# Binder design review: an OspD family protein

The target is an OspD family protein from Borreliella.

Target sequence: MEQVSDEIEQVSDEIKQVSDEIKQVSDEIKQVSDEIKQVSDEIKQVSDEIKQVSDEIKQVSDEIKQVSDEIKQAKEAVEIAWKATVKVKDELIDVENAVKEALDKIKTETANNSKLADIEEVAELVLQIAKNVVEIAQEVVALLNT

Starting minibinder: NRRRIRRISRNIRRAARQIRRAYRKLERLLEEGEDPEITEELLKFVEVLDRVDRFLSSVVEALAR

Modelled complex:
């Protein structure tokens, strides 16, 4: 009699413990749901910002969006990017010289300063972009090596 | 390291915007240009920009892994 009563109380305690665990899981699920909802709202805001830009830069944006297909190349891409960074850094020095030589040739062939100023502006922009991309690559390699 | 990743992401976005701006300027100059020798040199700028864009894309791919 007393032994059966103890067993019933133990089962009751186990049921109460399971109920508490179910409530805890329910609370955790709600928290995850709220976090997902917040992320969804943030993604929508970013999507709207991207939409405003994309109409102005369709072809360049499409080439950048296709980068996601290149993301499939996992760990070996780190080593490939390192080797490519070193090699392309040397090539970018050659590219810098080629841009300067092309600009000098254009200056020699035209005295009209209205078009020449626009061409010089583009040449400087291209050179600045190349420098910025090399700096980004160096920072990415440093991050991946730590 | 979140601070380094945020800085790198910001610099990538800036470089992408600069690339788009450079393509637009080159497109206008090529449409307005009638001198074939100048057009030939401007196409070299396009080739350089394309190589830089492809390199940036490779760096973004490596970071995403």
């Amino acid at each position: 009699m007393e032994q059966v009563s103890d067993e019933i109380e133990q089962v009751s305690d186990e049921i109460k413990q399971v109920s508490d665990e179910i409530k805890q899981v329910s609370d955790e699920i709600k928290q995850v749901s709220d976090e997902i909802k917040q992320v969804s709202d943030e993604i929508k805001q970013v999507s709207d910002e991207i939409k405003q830009v994309s109409d102005e830069i369709k072809q360049v944006s499409d080439e950048i969006k296709q980068v996601s297909d290149e993301i499939k190349q996992a760990k070996e891409a780190v080593e490939i990017a390192w080797k490519a960074t070193v090699k392309v850094k040397d090539e970018l020095i050659d590219v810098e010289n080629a841009v300067k030589e092309a600009l000098d040739k254009i200056k020699t062939e035209t005295a009209n300063n209205s078009k020449l100023a626009d061409i010089e502006e583009v040449a400087e922009l291209v050179l600045q972009i190349a420098k910025n991309v090399v700096e980004i690559a160096q920072e990415v390699v440093a991050l991946l090596n730590t | 390291n979140r601070r380094r990743i945020r800085r790198i992401s910001r610099n990538i976005r800036r470089a992408a915007r600069q690339i788009r701006r450079a393509y637009r300027k080159l497109e206008r100059l090529l449409e307005e240009g009638e001198d074939p020798e100048i057009t030939e040199e401007l196409l070299k700028f396009v080739e350089v920009l394309d190589r830089v864009d492809r390199f940036l894309s490779s760096v973004v791919e490596a970071l995403a892994r």

Every effect reported here rests on a model's assessment of the interface, so structures and outcomes are computed, not measured.

## Variant 1

L29M+V52A+D53N leaves predicted binding about the same, and the starting design remains the baseline. On the binder's first helix, M29 keeps leucine's contacts with target D118, I119 and V122. On the second, A52 gives up most of valine's packing against target I129, A130 and V133, with little apparent cost. Neither residue at position 53 makes steady contact.

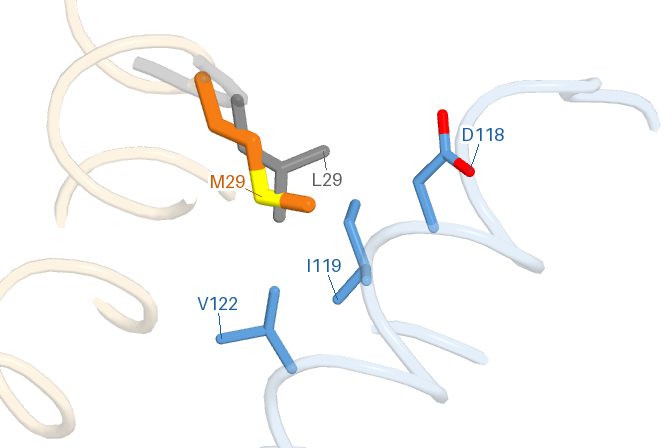
L29M beside target D118, I119 and V122, with the old side chain gray, the new one orange and target residues blue. The close-ups each come from a single predicted structure, whose polar contacts are dashed; the text counts only contacts that most of the models share.

## Variant 2

With N11K+I38Y, computed binding hardly moves, so the baseline stands. K11 adds a salt bridge to target E139, while Y38, on the second helix, spreads from target T110 onto I106 and I119. The pose shifts and binder R21 loses its salt bridge to target E121, possibly offsetting those gains.

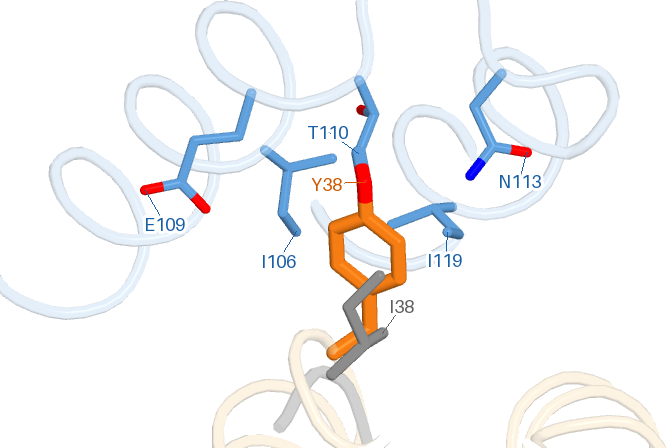
I38Y near target I106, T110 and I119, with the old binder overlaid on the new pose.

## Variant 3

L29M+E37G+F45R is a better predicted binder and becomes the baseline. G37 removes a negative charge close to target E109, probably relieving repulsion. In the middle of the second helix, F45 lay against target V99, A102 and A123; R45 lies against V95 and V99, plausibly using its long hydrocarbon stem. M29 retains target D118 and I119.

The pose shifts, bringing binder L42, V46 and L49 against target A123, V126 and A130, respectively. No substitution can be credited alone.

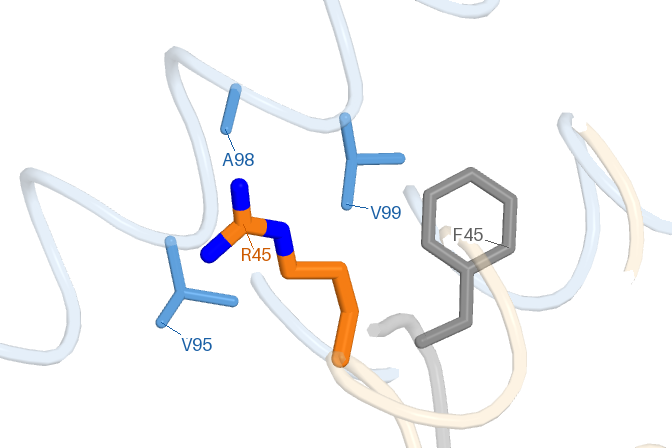
F45R near target V95, A98 and V99, with the old binder overlaid on the new pose.

## Variant 4

A15N+L26N is far less likely to bind, by the model, and is dropped. In the baseline's first helix, A15 grazes target V133 and I136, and L26 rests on V122. The variant has no reliable pose, but placing polar amides against these hydrophobic residues is a plausible cause.

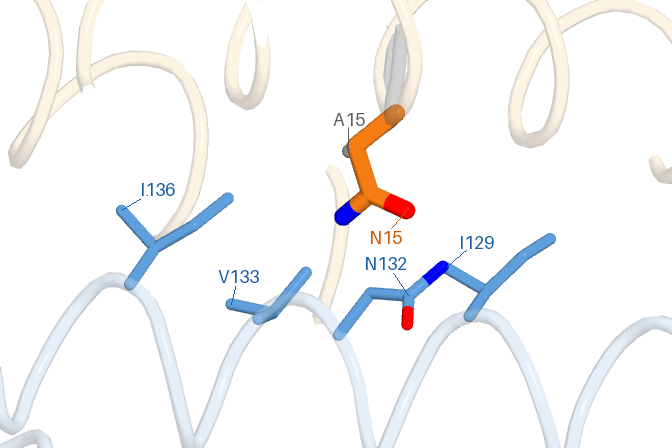
A15N near target I129, V133 and I136, with the variant overlaid on the baseline pose.

## Variant 5

E34R+D35A+I38Y is predicted to strengthen binding and is carried forward. In the loop between the binder's helices, R34 forms a salt bridge with target D118, where glutamate had no steady contact. A35 settles on target I119, which aspartate only brushed. Y38 keeps isoleucine's contacts with target I106 and I119, adds K105 and hydrogen bonds to E109.

Removing two acidic residues probably suits this acidic neighborhood. I38Y also appeared in the neutral variant 2, so its own contribution is uncertain.

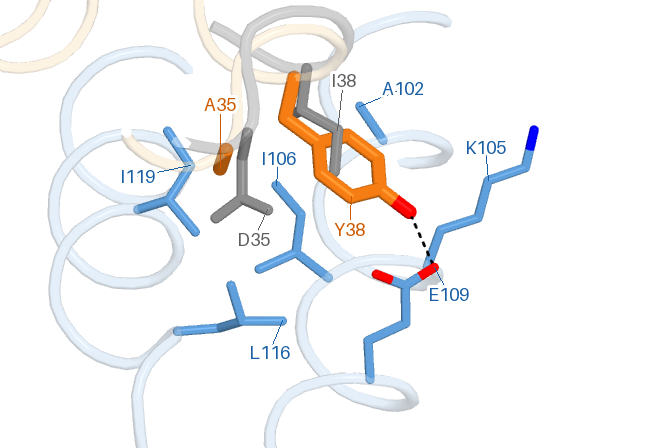
I38Y and D35A near target K105, I106, E109 and I119.

## Variant 6

Computed binding goes down sharply with N11K+R45L, which is rejected. K11 again pairs with target E139. L45, however, abandons arginine's site on target V95, A98 and V99 for I106 and A123, and in the shifted pose binder L42 loses target A123 and V126. Since N11K was tolerated earlier, R45L is the likelier cause.

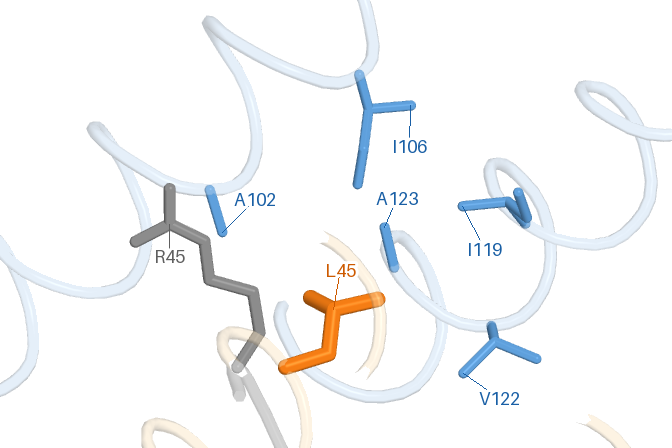
R45L near target I106 and A123, with the old binder overlaid on the new pose.

## Variant 7

R4W+I5V is neither a better nor a poorer predicted binder, and the baseline holds. Near the binder's N-terminus, W4 extends arginine's contact with target L143 to A142 and T146, while V5 stays on L143. Extra coverage at this edge seems to add little.

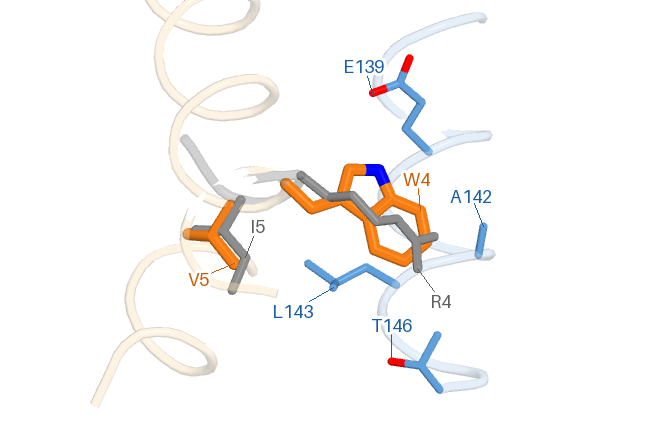
R4W and I5V near target A142, L143 and T146.

## Variant 8

E41D+R45Q is predicted to weaken binding greatly and is discarded. Baseline E41 only skims target A98 and A102, whereas R45 packs against V95, A98 and V99. The model cannot place the variant reliably. Glutamine's shorter reach and lack of charge may matter, though aspartate also favors helices less than glutamate does.

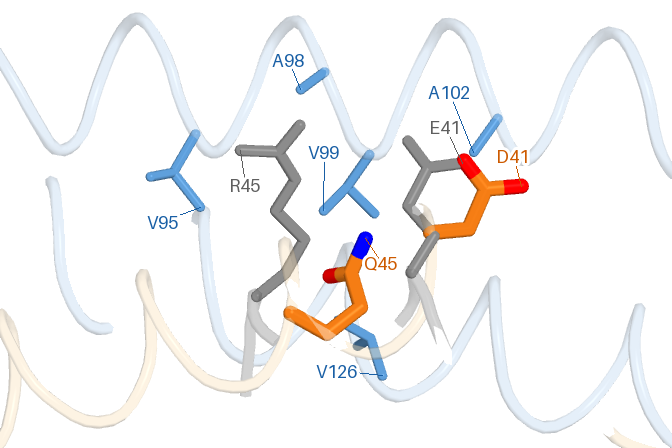
R45Q and E41D near target V95, A98, V99 and A102, with the variant overlaid on the baseline pose.

## Variant 9

K25L+R45L+D53N is a much poorer predicted binder, leaving the baseline in place. L25 adds target E121 to lysine's contact with V122, and N53 loses a faint touch on I136. L45 moves to target V122, A123 and V126 in a different pose. Both R45L variants dock differently, suggesting that arginine helps position the helix.

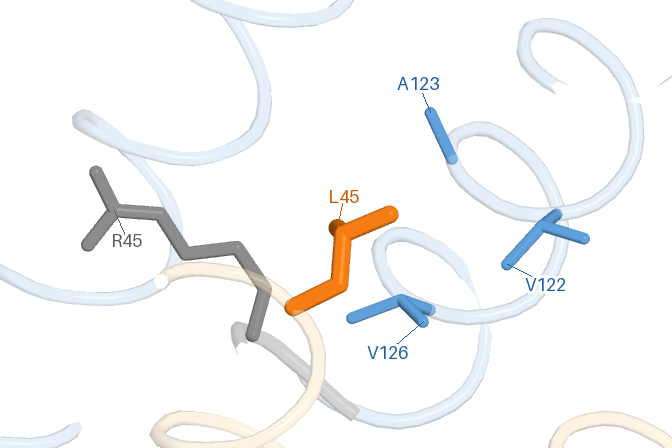
R45L near target V122, A123 and V126, with the old binder overlaid on the new pose.

## Variant 10

A35V+L49F lowers computed binding and is not kept. On the second helix, F49 retains leucine's contacts with target V95, I129 and A130 and adds L92, V99 and V133. In the loop, V35 moves from target I119 to L116, and binder Y38 also loses I119. Either larger side chain may disturb a close fit, despite the added contacts.

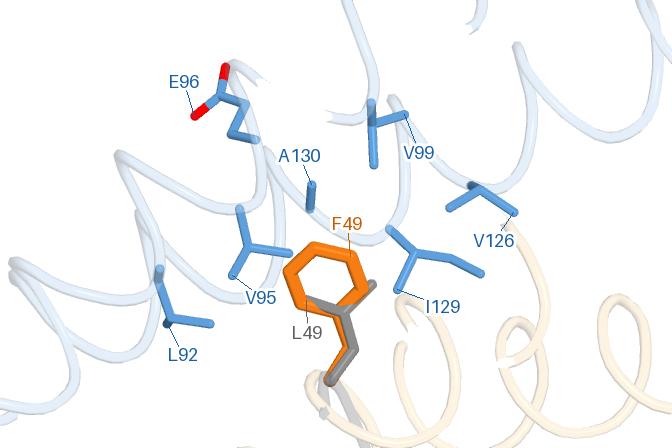
L49F among target L92, V95, V99, I129 and A130.

## Variant 11

By the model, K25D+F55L+L63M is much less likely to bind, and it is set aside. D25 nearly loses target V122 and brings negative charge near E121. L55 gives up phenylalanine's packing on target A84, T85 and V88. As the pose shifts, position 63 leaves target L143 and L144 for A81 and W82. The second helix's C-terminal end appears to lose its anchoring.

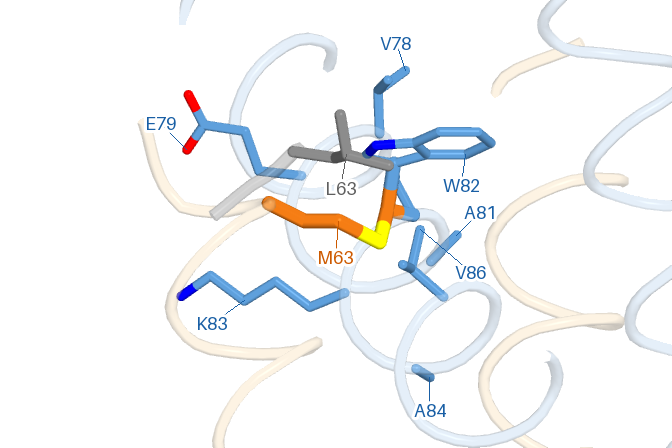
L63M near target A81 and W82, with the old binder overlaid on the new pose.

## Variant 12

Predicted binding is essentially unchanged by K25E+R34L+F55Y, so the baseline stays. E25 still touches target V122, and L34 loses the salt bridge to D118. Y55 keeps a ring on target T85 and V88, adding hydrogen bonds to T85 and the A81 backbone. These may offset the lost bridge, or that bridge may contribute little. Negative charge at position 25 alone therefore seems insufficient to explain variant 11.

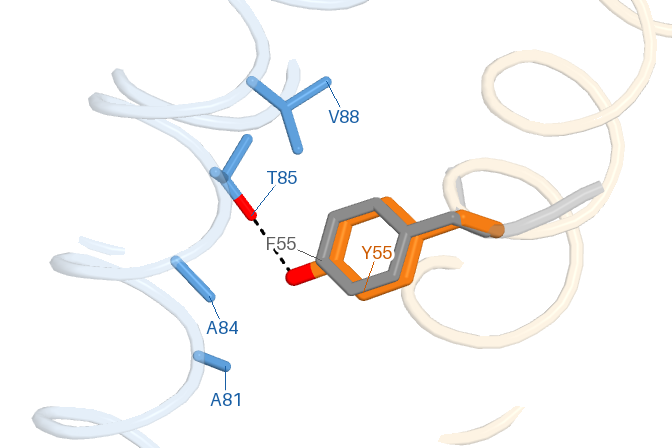
F55Y near target A81, A84, T85 and V88.

## Variant 13

I5M+A35L+L49W sends computed binding far down and is rejected. The baseline residues contact target L143 (position 5), I119 (35), and V95, I129 and A130 (49). With no dependable pose, new contacts are unknown. Crowding is plausible, since positions 35 and 49 both grow again, as in variant 10.

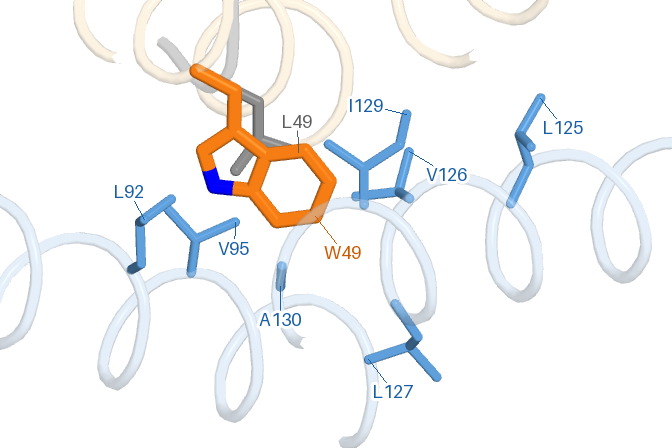
L49W near target L92, V95, I129 and A130.

## Variant 14

I8W+A35I is predicted to weaken binding substantially and is not adopted. Isoleucine at position 8 packed against target E139; W8 also hydrogen bonds to it and reaches V140 and L143. However, binder N1, R4 and I5 all lose L143, as though the ring displaces the helix tip. I35 adds target L116 to I119, and its bulk may also contribute.

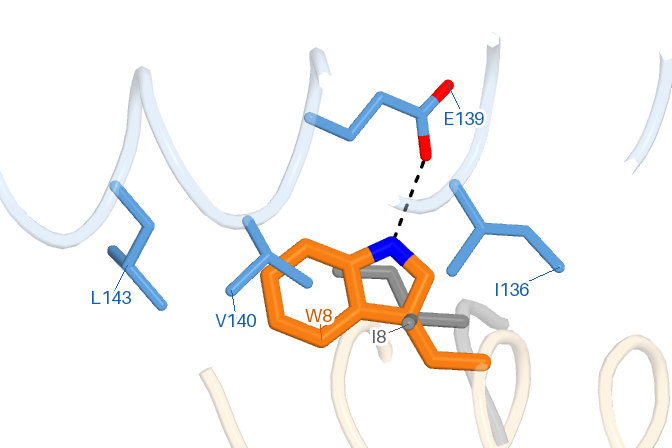
I8W near target E139, V140 and L143.

## Variant 15

V52I+D53Q makes no appreciable difference to computed binding, and the baseline remains. I52 keeps target V88 and L92 while exchanging V133 for E91, and Q53 has no steady partner. Binder R51 gains a salt bridge to target E91, without a net benefit.

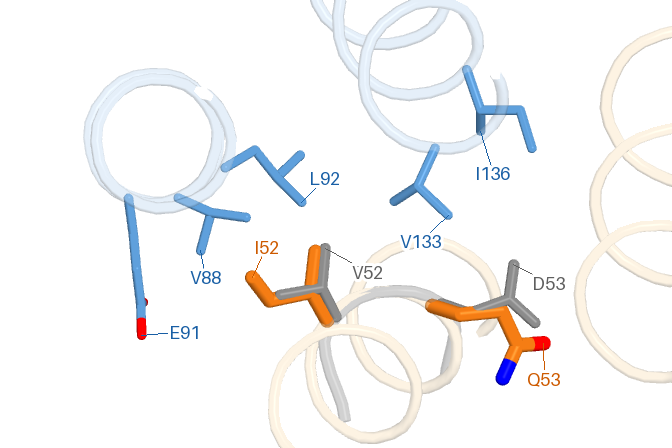
V52I and D53Q near target V88, E91, L92 and V133.

## Variant 16

N1S+N11K+E31R is about as likely to bind as the baseline, by the model, and does not replace it. S1 loosens contact with target L143, and position 31 remains without a steady partner. K11 stays on target I136 and adds salt bridges to E135 and E139. Solvent exposure may limit their value.

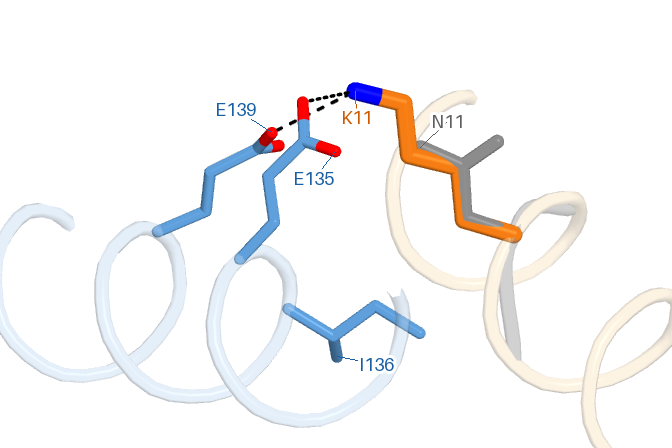
N11K near target E135, I136 and E139.

## Variant 17

E41R+V46L+V59I is a poorer predicted binder and is dropped. All three substitutions lie on the second helix. R41 loses glutamate's light contact with target A98 and A102, while I59 keeps V140 and L144 and adds A81. L46 leaves target V126 and only grazes I129, which may be the costliest change.

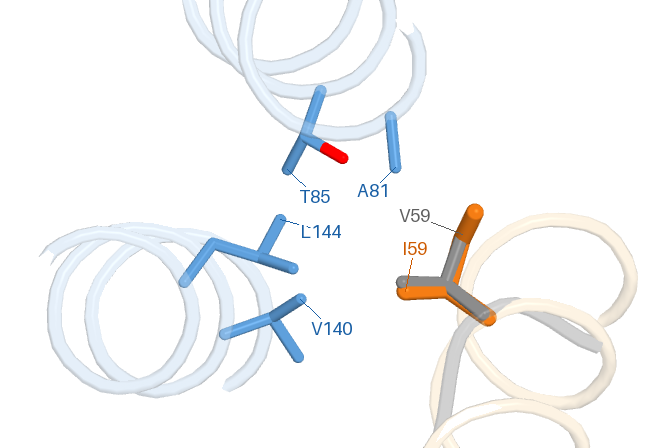
V59I near target A81, V140 and L144.

## Variant 18

Computed binding goes up with A35S+V52K, which becomes the baseline. S35 stays small and keeps target I119. K52 loses valine's contact with target V133, but its stem still packs on V88 and L92 while its amine forms a salt bridge with E91. That pairing plausibly explains the gain, although neither substitution is tested alone.

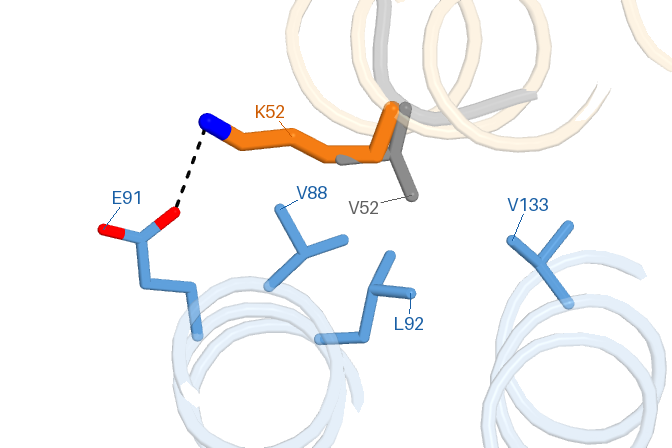
V52K near target V88, E91, L92 and V133.

## The resulting design

Variant 18 is the best overall and a far better predicted binder than the start, with a confidently modelled interface. It carries L29M+E34R+D35S+E37G+I38Y+F45R+V52K.

Final sequence: NRRRIRRISRNIRRAARQIRRAYRKLERMLEEGRSPGYTEELLKRVEVLDRKDRFLSSVVEALAR

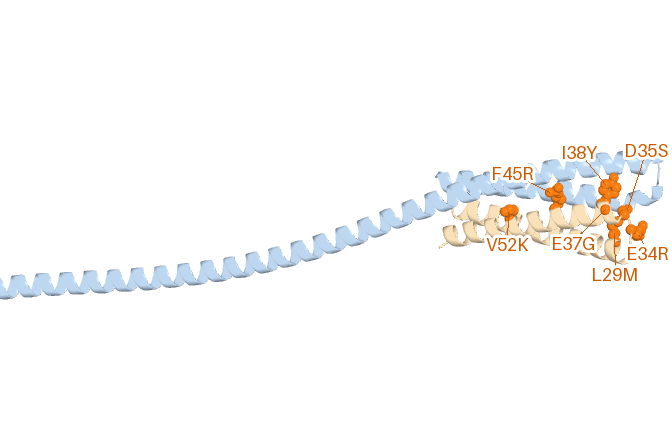
The final complex, with the target pale blue, the binder pale orange and side chains that differ from the start as orange spheres.

## What this target wants

The predictions favor two helices covering a hydrophobic surface bordered by acidic residues. On the binder's first helix, I12, I19 and L26 cover target I136, I129 and V122. On the second, L42, V46 and L49 meet the patch around target A123, V126 and A130, while L56, V59 and L63 cover the stretch from I136 to L144. These positions appear to need moderately sized nonpolar side chains, alongside an aromatic ring at 55.

The favored designs also have arginine at 45 on target V95 and V99, lysine at 52 reaching E91, tyrosine at 38 reaching E109, and a small residue at 35 against I119. They drop the acidic residues at 34, 35 and 37.

The predictions argue against replacing R45 with leucine or glutamine, putting asparagine at 15 and 26, and adding bulk at 8, 35, 46 or 49, although each was tested alongside other substitutions. Extra contacts at 4 and 11 bring no evident predicted gain.